# Side-chain swaps in an antibody Fv directed at ribosomal protein uL23

A glycine set among leucines marks the C-terminal tail of large ribosomal subunit protein uL23 from Caldivirga maquilingensis. Having no side chain, it leaves polar backbone accessible in an otherwise hydrophobic stretch. Variants of an antibody Fv directed at this tail and the nearby surface were each compared with the running best. All structures and outcomes here were computed, not measured, and real binding may differ.

Target: MSTQPIITRFVLTEKAIRLAEKENTLTIVVPRSVNKKVIKDYVEKAYKVKVIDVRTLITMEGEKKAYVRLSSENNAIELLTNLGLL

Starting design: VH: QVQLQQSGPRLVRPSQTLSLTCAISGDSVDNENRFWSWIRQSPSRGLEWLGRTRYFAFWMNDYAVSVKSRITVNPDTSRNQFTLQLNSVTPEDTALYYCARGPRPGPSKKKGVKFYWGQGTLVTVSS VL: QSALTQPASVSGSPGQSITISCTGTSSDGGRLYRVNWYQQHPDKAPKVLLYEVNKRPSGVSSRFSGSKSGNTASLTISGLQAEDQADYHCSSILIGENWVFGGGTKLTVL

Folding the sequences together gives this model.
């Protein structure tokens, strides 16, 4: 495990991709100890975007999933493409 | 002027780790406009993308589902290279292995886009 | 079975146009996010002919063109030449699998 990973992985299920297309929202998994402010600051700095909302939940498997909505000035699908995830 | 030079053993025993190196000249492994990948080819499985590393604010790696539990791709900025490690190999991992450079996708691309491949390394996994 | 289906072989005469298809499977909707095409001559590394469906890298002839409709991508080679005889591969990103390759198509120039 590398030191200080904030995003464990991007969720790229069909549902997650539809959220990116329709709601300009990224779906990610983060450590349970990471709060919404840390997620927002990290995503904004790492990917040079503006985040307008972060929602989190704990999955049945015990992971923290975050939904990160980007400002309309940014495009979630384009970001995923730039990262090579799409 | 960009060249990818592969090195590594051509014979590996089952259960051991396959390790290959791709040395880069004419570019930098931490160039944010590049993706650095490993791809293999065999008669039985055809072409398979194995994984990649790239630097975009941070180092990020992505791996094919089929090898995700066994694979690591490591960049090395001091030697300007990236490596493939594939653990617990079986004869089914026998293949011609290529490293490759591709452009970062998206609107930042410029004219003159090129893809580069290493020369290929035939790795045999057998007793 | 490859997640991307290509015909095993196609043939054409010099000067003709031919088209090679690459189809995603219906198991996941078959949506193709990005499509690359590769040319491979015997004993050589693959060469990228097209990326992002229809974009040509530097040095690739305009005789090669690409398109995508639904879950099928197509490579078209116009003005077929003897040196076009080779294997042709497609690749795409599929949801949940990252990059996958088609099984390849052998093009014979008659």
């Amino acid at each position: 495990m590398s030191t200080q990973p904030i995003i464990t992985r991007f969720v790229l299920t069909e549902k997650a991709i539809r959220l990116a297309e329709k709601e300009n929202t990224l779906t990610i998994v983060v450590p349970r100890s990471v709060n919404k402010k840390v997620i927002k600051d990290y995503v904004e700095k790492a990917y040079k975007v503006k985040v307008i909302d972060v929602r989190t939940l704990i999955t049945m498997e015990g992971e923290k999933k975050a939904y990160v909505r980007l400002s309309s000035e940014n495009n979630a699908i384009e970001l995923l493409t730039n990262l090579g995830l799409l | 002027q960009v060249q990818l030079q592969q090195s590594g053993p051509r014979l590996v025993r089952p259960s051991q780790t396959l390790s290959l190196t791709c040395a880069i000249s004419g570019d930098s492994v931490d160039n944010e406009n590049r993706f650095w990948s490993w791809i293999r080819q065999s008669p039985s499985r055809g072409l398979e993308w194995l994984g990649r590393t790239r630097y975009f604010a941070f180092w990020m790696n992505d791996y094919a589902v089929s090898v995700k539990s066994r694979i690591t791709v490591n960049p090395d900025t001091s030697r300007n290279q990236f490596t493939l490690q594939l653990n617990s190999v079986t004869p089914e991992d026998t293949a011609l292995y290529y490293c490759a450079r591709g452009p970062r996708p998206g609107p930042s691309k410029k004219k003159g886009v090129k893809f580069y491949w290493g020369q290929g390394t035939l790795v045999t996994v057998s007793s | 079975q490859s997640a991307l289906t290509q015909p095993a072989s196609v043939s054409g005469s010099p000067g003709q146009s031919i088209t090679i298809s690459c189809t995603g499977t219906s198991s996941d909707g078959g949506r193709l996010y990005r499509v690359n095409w590769y040319q491979q001559h015997p004993d050589k590394a693959p060469k990228v002919l097209l990326y992002e469906v229809n974009k040509r890298p530097s040095g690739v002839s305009s005789r090669f063109s690409g398109s995508k409709s639904g879950n099928t991508a197509s490579l078209t080679i116009s003005g077929l030449q003897a040196e076009d005889q080779a294997d042709y591969h497609c690749s795409s990103i599929l949801i949940g699998e990252n990059w996958v390759f088609g099984g390849g198509t052998k093009l014979t120039v008659l």

Numbering is sequential along each chain, not by an antibody scheme.

## Light-chain Arg34→Gln

Predicted binding was essentially unchanged by light-chain Arg34→Gln, so the starting design remained the running best. In CDR-L1, the arginine lay against target Leu86 and hydrogen-bonded to its backbone, whereas glutamine kept only the packing. Heavy-chain Arg54 and Arg104 formed new bonds to the target backbone, in a rearrangement that may have offset the loss.

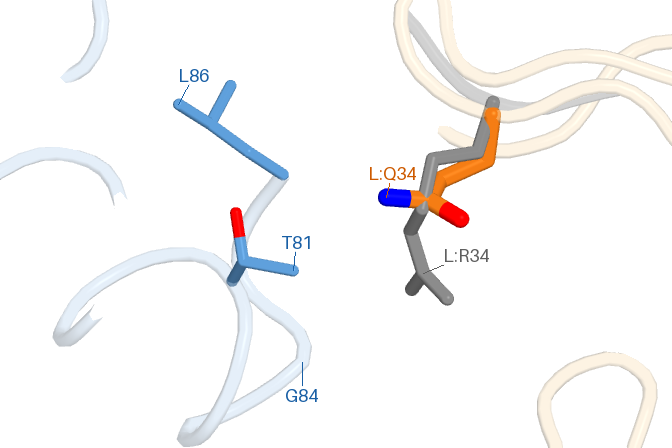
Light-chain Arg34→Gln, with the old side chain in gray, the new one in orange and target Thr81, Gly84 and Leu86 in blue. Dashes in these pictures mark polar contacts in a single prediction; the description keeps to bonds found in a majority of the models.

## Heavy-chain Phe35→Trp

Heavy-chain Phe35→Trp was predicted to weaken binding greatly and was dropped. The CDR-H1 phenylalanine rested on target Leu83 and Gly84. The variant could not be placed reliably, so crowding by the larger ring is only a possible explanation.

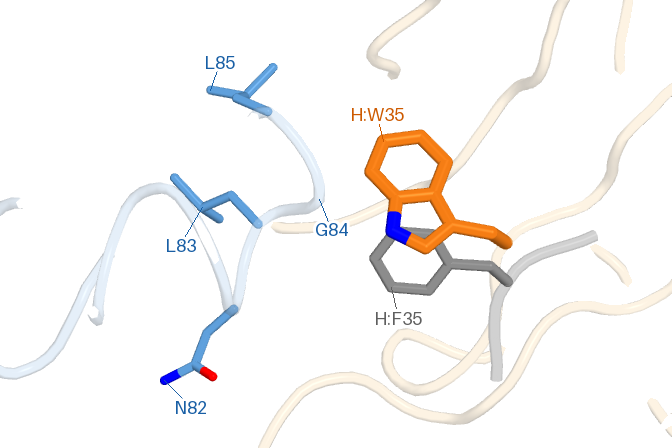
Heavy-chain Phe35→Trp beside target Asn82, Leu83, Gly84 and Leu85.

## Heavy-chain Phe56→Ile

Heavy-chain Phe56→Ile gave a better predicted binder, which became the running best. In CDR-H2, phenylalanine touched target Tyr47 and Leu83, while isoleucine touched only Leu83. The contacts alone did not explain the gain, although a compact hydrophobic side chain may fit here more easily than a ring.

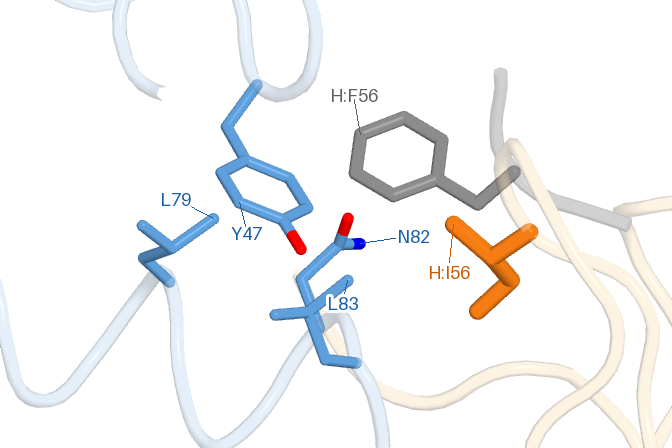
Heavy-chain Phe56→Ile near target Tyr47, Leu79, Asn82 and Leu83.

## Light-chain Arg34→Gln in the heavy-chain Ile56 background

On the new running best, light-chain Arg34→Gln reduced predicted binding and was not kept. Glutamine lost the backbone hydrogen bond to target Leu86 and only grazed that residue and Thr81. Heavy-chain Arg104 changed partners again, but this time heavy-chain Arg54 lost its bond to target Leu83, which may explain why a previously neutral swap now carried a cost.

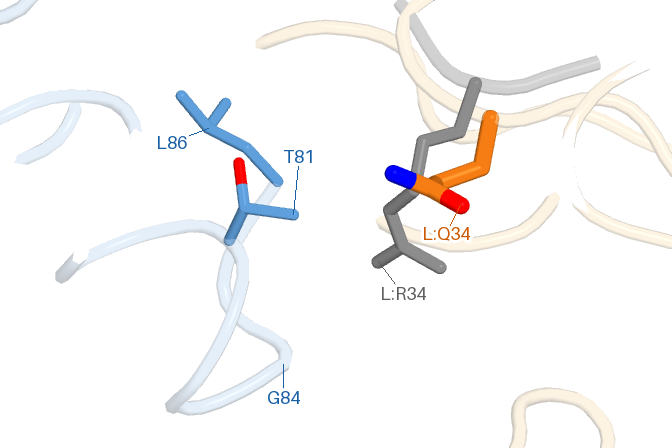
Light-chain Arg34→Gln with target Thr81, Gly84 and Leu86.

## Heavy-chain Arg34→Leu

The heavy-chain swap Arg34→Leu was predicted to strengthen binding and was carried forward. Neither side chain at this CDR-H1 position made steady contact with the target, although light-chain Ile95 newly touched target Thr13. Any benefit was probably indirect, perhaps through the loop that presents heavy-chain Phe35.

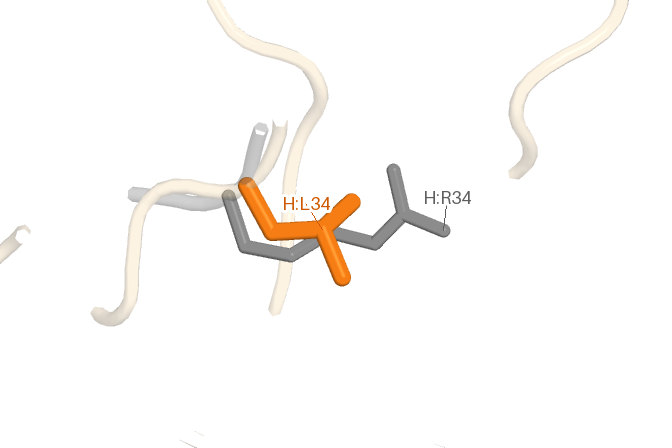
Heavy-chain Arg34→Leu, with no target residue close enough to be drawn.

## Heavy-chain Phe35→Tyr

With heavy-chain Phe35→Tyr, the variant was a far poorer predicted binder, and phenylalanine stayed. Tyrosine hydrogen-bonded to the backbone of target Asn82, Leu83 and Gly84, but gave up the nonpolar contact with Leu83. Light-chain Ile95 also lost touch with target Glu14. Burying a hydroxyl requires space and the removal of water, costs that the new bonds may not have repaid.

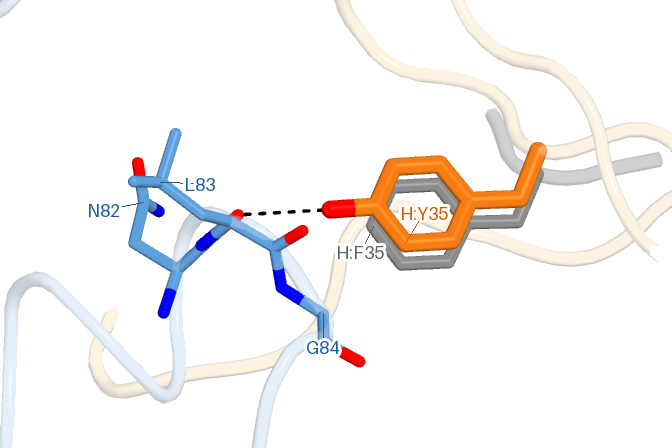
Heavy-chain Phe35→Tyr beside target Asn82, Leu83 and Gly84.

## Heavy-chain Phe58→Gln

Heavy-chain Phe58→Gln was predicted to boost binding and joined the running best. The CDR-H2 phenylalanine had leaned on target Pro5 and Tyr42. Glutamine lay against Pro5 and Ile7 and hydrogen-bonded to Tyr42 and the Ile7 backbone. Its amide can both donate and accept hydrogen bonds, which probably suited polar groups that a phenyl ring could not satisfy. Nearby, heavy-chain Ile56 gained contact with target Tyr47, and heavy-chain Met60 with target Phe10.

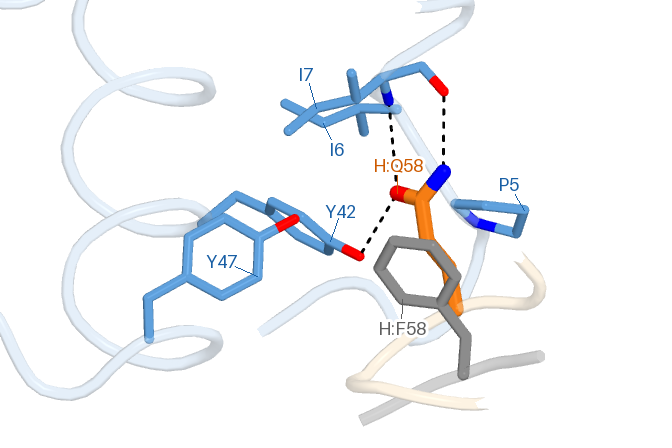
Heavy-chain Phe58→Gln among target Pro5, Ile6, Ile7, Tyr42 and Tyr47.

## Heavy-chain Gln58→Ile

The heavy-chain Gln58→Ile variant was predicted to bind more weakly and was set aside. Isoleucine touched only target Pro5, and the hydrogen bonds disappeared, as did the neighboring contacts with target Tyr47 and Phe10. This suggested that glutamine offered more than simply being smaller than phenylalanine.

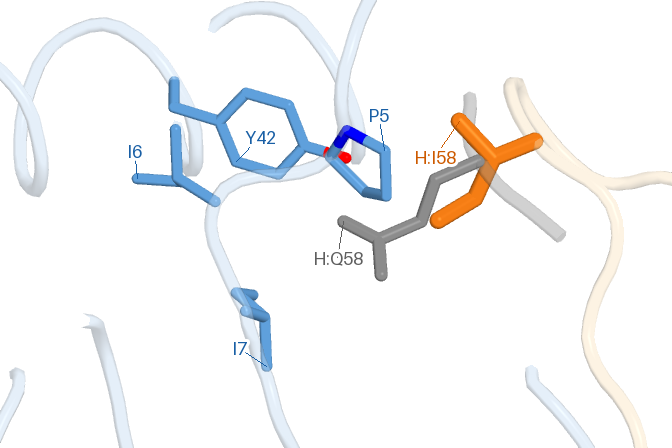
Heavy-chain Gln58→Ile near target Pro5, Ile6, Ile7 and Tyr42.

## Heavy-chain Ile56→Phe

The reversal heavy-chain Ile56→Phe sharply reduced predicted binding, so isoleucine was retained. Both side chains reached target Tyr47 and Leu83. With the ring, however, heavy-chain Met60 lost target Leu83 and Leu85, and heavy-chain Arg104 lost its bond to the target Asn82 backbone. The extra bulk appeared to disturb the surrounding interface.

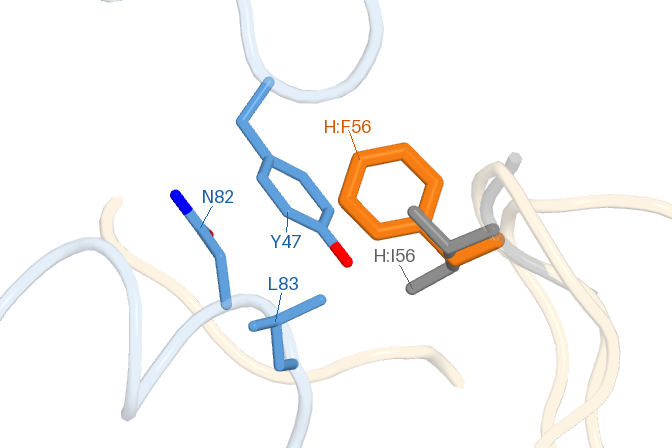
Heavy-chain Ile56→Phe with target Tyr47, Asn82 and Leu83.

## Heavy-chain Ile56→Trp

Heavy-chain Ile56→Trp was predicted to diminish binding greatly and was discarded. Tryptophan extended the position's reach to target Leu79 and Asn82, yet heavy-chain Met60 and Arg104 suffered the same losses as with phenylalanine. The shared pattern pointed to a size limit, with larger residues gaining room at the expense of other contacts.

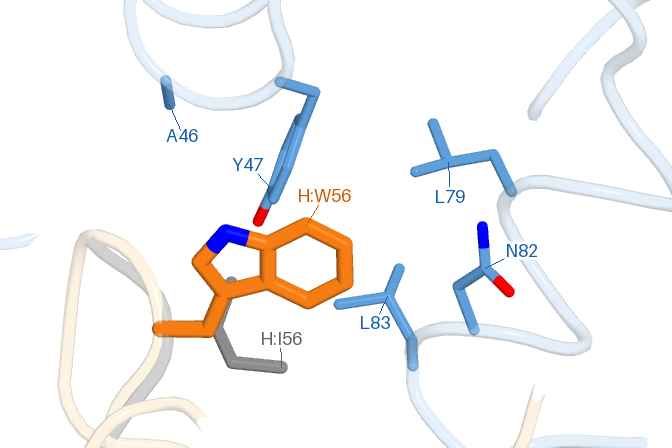
Heavy-chain Ile56→Trp among target Ala46, Tyr47, Leu79, Asn82 and Leu83.

## Light-chain Trp99→Tyr

Light-chain Trp99→Tyr left predicted binding about the same and was not adopted. Neither aromatic residue at this CDR-L3 position engaged the target consistently, in keeping with the neutral result.

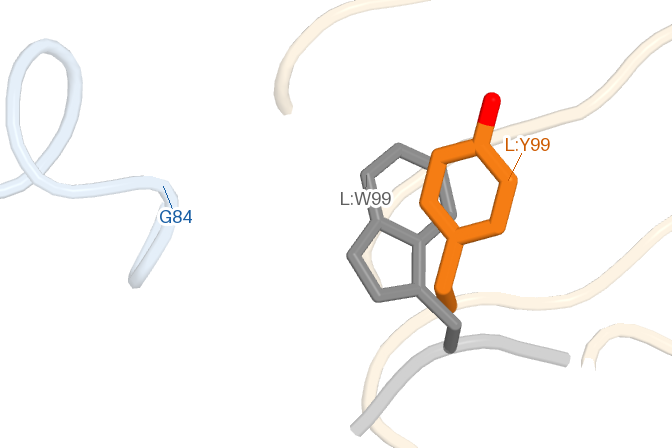
Light-chain Trp99→Tyr with target Gly84.

## Heavy-chain Gln58→Tyr

A poorer predicted binder resulted from heavy-chain Gln58→Tyr, and the running best kept glutamine. Tyrosine touched target Pro5, Tyr42 and Tyr47 and hydrogen-bonded to Tyr47, but lacked glutamine's bonds to Tyr42 and the Ile7 backbone. Heavy-chain Ile56 and Met60 also lost target Tyr47 and Phe10, respectively. The placement of the polar group therefore seemed to matter more than its mere presence.

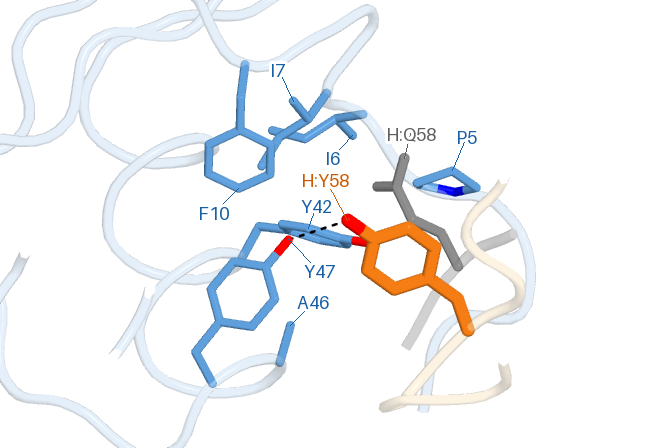
Heavy-chain Gln58→Tyr among target residues including Pro5, Ile7, Phe10, Tyr42 and Tyr47.

## Heavy-chain Ala57→Gly

Predicted binding was reduced by heavy-chain Ala57→Gly, which was not carried forward. The CDR-H2 alanine sat against target Ala46, whereas glycine only brushed Tyr42. Adjacent heavy-chain Gln58 lost its bond to the target Ile7 backbone, so removing the methyl group may have both left a gap and loosened the loop.

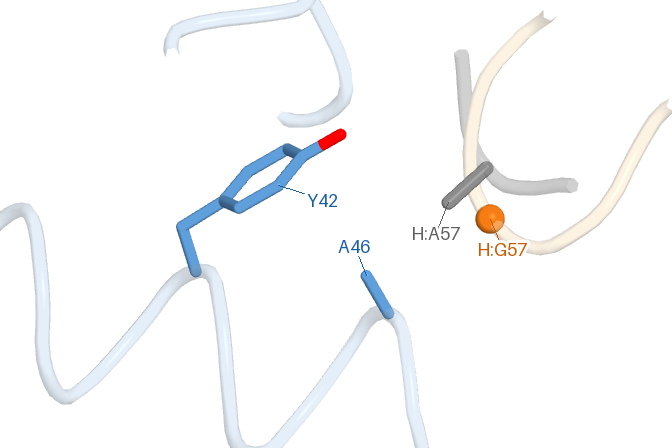
Heavy-chain Ala57→Gly beside target Tyr42 and Ala46.

## Light-chain Ile93→Trp

Light-chain Ile93→Trp was predicted to weaken binding, leaving the running best as it was. The CDR-L3 isoleucine contacted target Leu86. Tryptophan kept that contact, added Leu12 and Leu85, and hydrogen-bonded to the Leu85 backbone. These gains did not account for the outcome, though the large ring may have been awkward to accommodate.

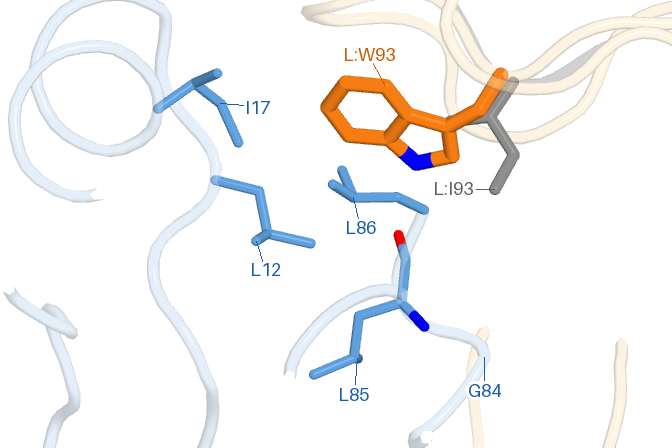
Light-chain Ile93→Trp near target Leu12, Ile17, Gly84, Leu85 and Leu86.

## Heavy-chain Arg54→Phe

The heavy-chain Arg54→Phe variant was predicted to bind far more weakly and was dropped. The CDR-H2 arginine hydrogen-bonded to the backbone of target Leu83, while phenylalanine, whose ring cannot donate such a bond, settled against Leu85. New contacts formed elsewhere, but heavy-chain Phe35 and Met60 lost target Leu83, and heavy-chain Ile56 lost target Tyr47. Arginine may have held the tail in position for the surrounding hydrophobic residues.

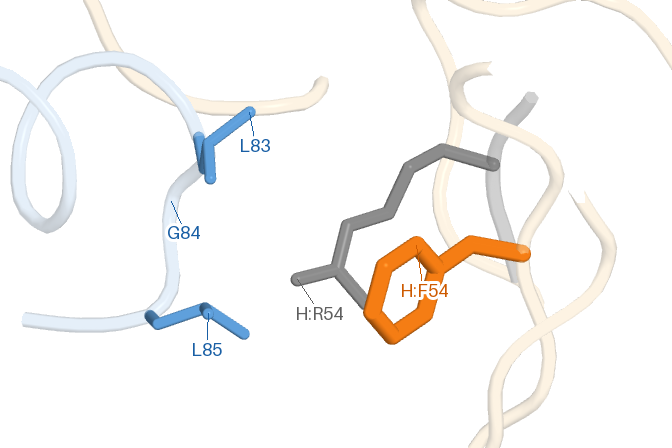
Heavy-chain Arg54→Phe beside target Leu83, Gly84 and Leu85.

## Heavy-chain Arg54→Gly

Heavy-chain Arg54→Gly greatly reduced predicted binding, so arginine remained. Glycine made no lasting target contact in place of the Leu83 bond. Heavy-chain Ile56 lost target Tyr47, and heavy-chain Arg104 and Pro105 lost hydrogen bonds to target Asn82. Because both a bulky and a minimal replacement fared badly, arginine's long polar side chain was probably the important feature.

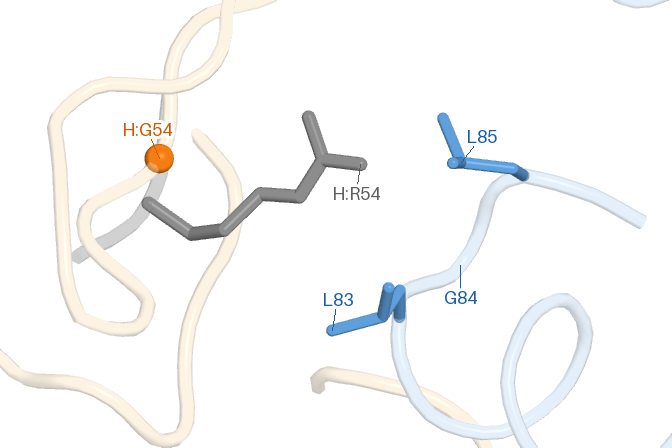
Heavy-chain Arg54→Gly with target Leu83, Gly84 and Leu85.

## Heavy-chain Arg34→Leu + Phe56→Ile + Phe58→Gln

The best design overall carried heavy-chain Arg34→Leu + Phe56→Ile + Phe58→Gln and the original light chain. It was predicted to bind far more tightly than the starting design, and its interface was modelled with confidence.

Final design: VH: QVQLQQSGPRLVRPSQTLSLTCAISGDSVDNENLFWSWIRQSPSRGLEWLGRTRYIAQWMNDYAVSVKSRITVNPDTSRNQFTLQLNSVTPEDTALYYCARGPRPGPSKKKGVKFYWGQGTLVTVSS VL: QSALTQPASVSGSPGQSITISCTGTSSDGGRLYRVNWYQQHPDKAPKVLLYEVNKRPSGVSSRFSGSKSGNTASLTISGLQAEDQADYHCSSILIGENWVFGGGTKLTVL

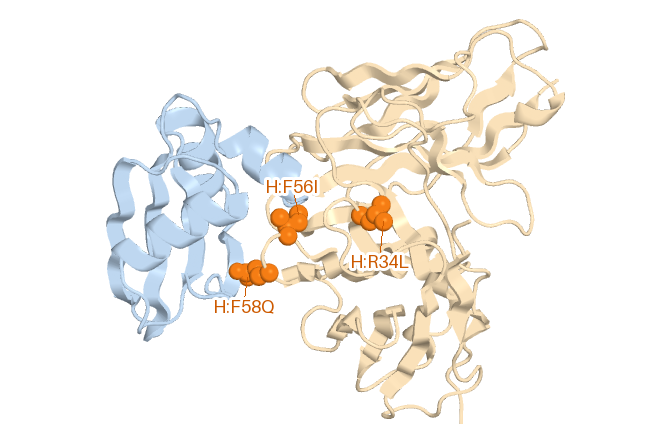
The final complex, with the target in pale blue, the binder in pale orange and the side chains that differ from the start as orange spheres.

## What the target wants from a binder

The predictions favored hydrogen-bond donors along the backbone of the target's tail. Heavy-chain Arg104, Arg54 and Arg52 met target Asn82, Leu83 and Gly84, respectively, and light-chain Arg34 met Gly84 and Leu86. The evidence was strongest for heavy-chain Arg54, depended on background for light-chain Arg34, and rested on contacts alone for the others.

Around the tail's leucines, the predictions favored closely fitted hydrophobic residues: phenylalanine at heavy-chain 35 and isoleucine at heavy-chain 56 and light-chain 93, supported by the unvaried heavy-chain Met60. Beside the tail, they preferred heavy-chain Ala57 against target Ala46 and the amide of heavy-chain Gln58 between target Ile7 and Tyr42. Leucine was preferred to arginine at heavy-chain 34, despite making no steady contact. Light-chain Arg31, Tyr33 and Ile95, also unvaried, covered the target helix bearing Glu14, Ile17 and Glu21, with the arginine forming a salt bridge to Glu21.

The predictions disfavored larger rings at heavy-chain 35, aromatic residues at heavy-chain 56 and 58, isoleucine at heavy-chain 58, glycine at heavy-chain 57, tryptophan at light-chain 93 and the loss of heavy-chain Arg54. Extra contacts made by a single side chain were a poor guide to predicted binding, particularly when its neighbors lost theirs.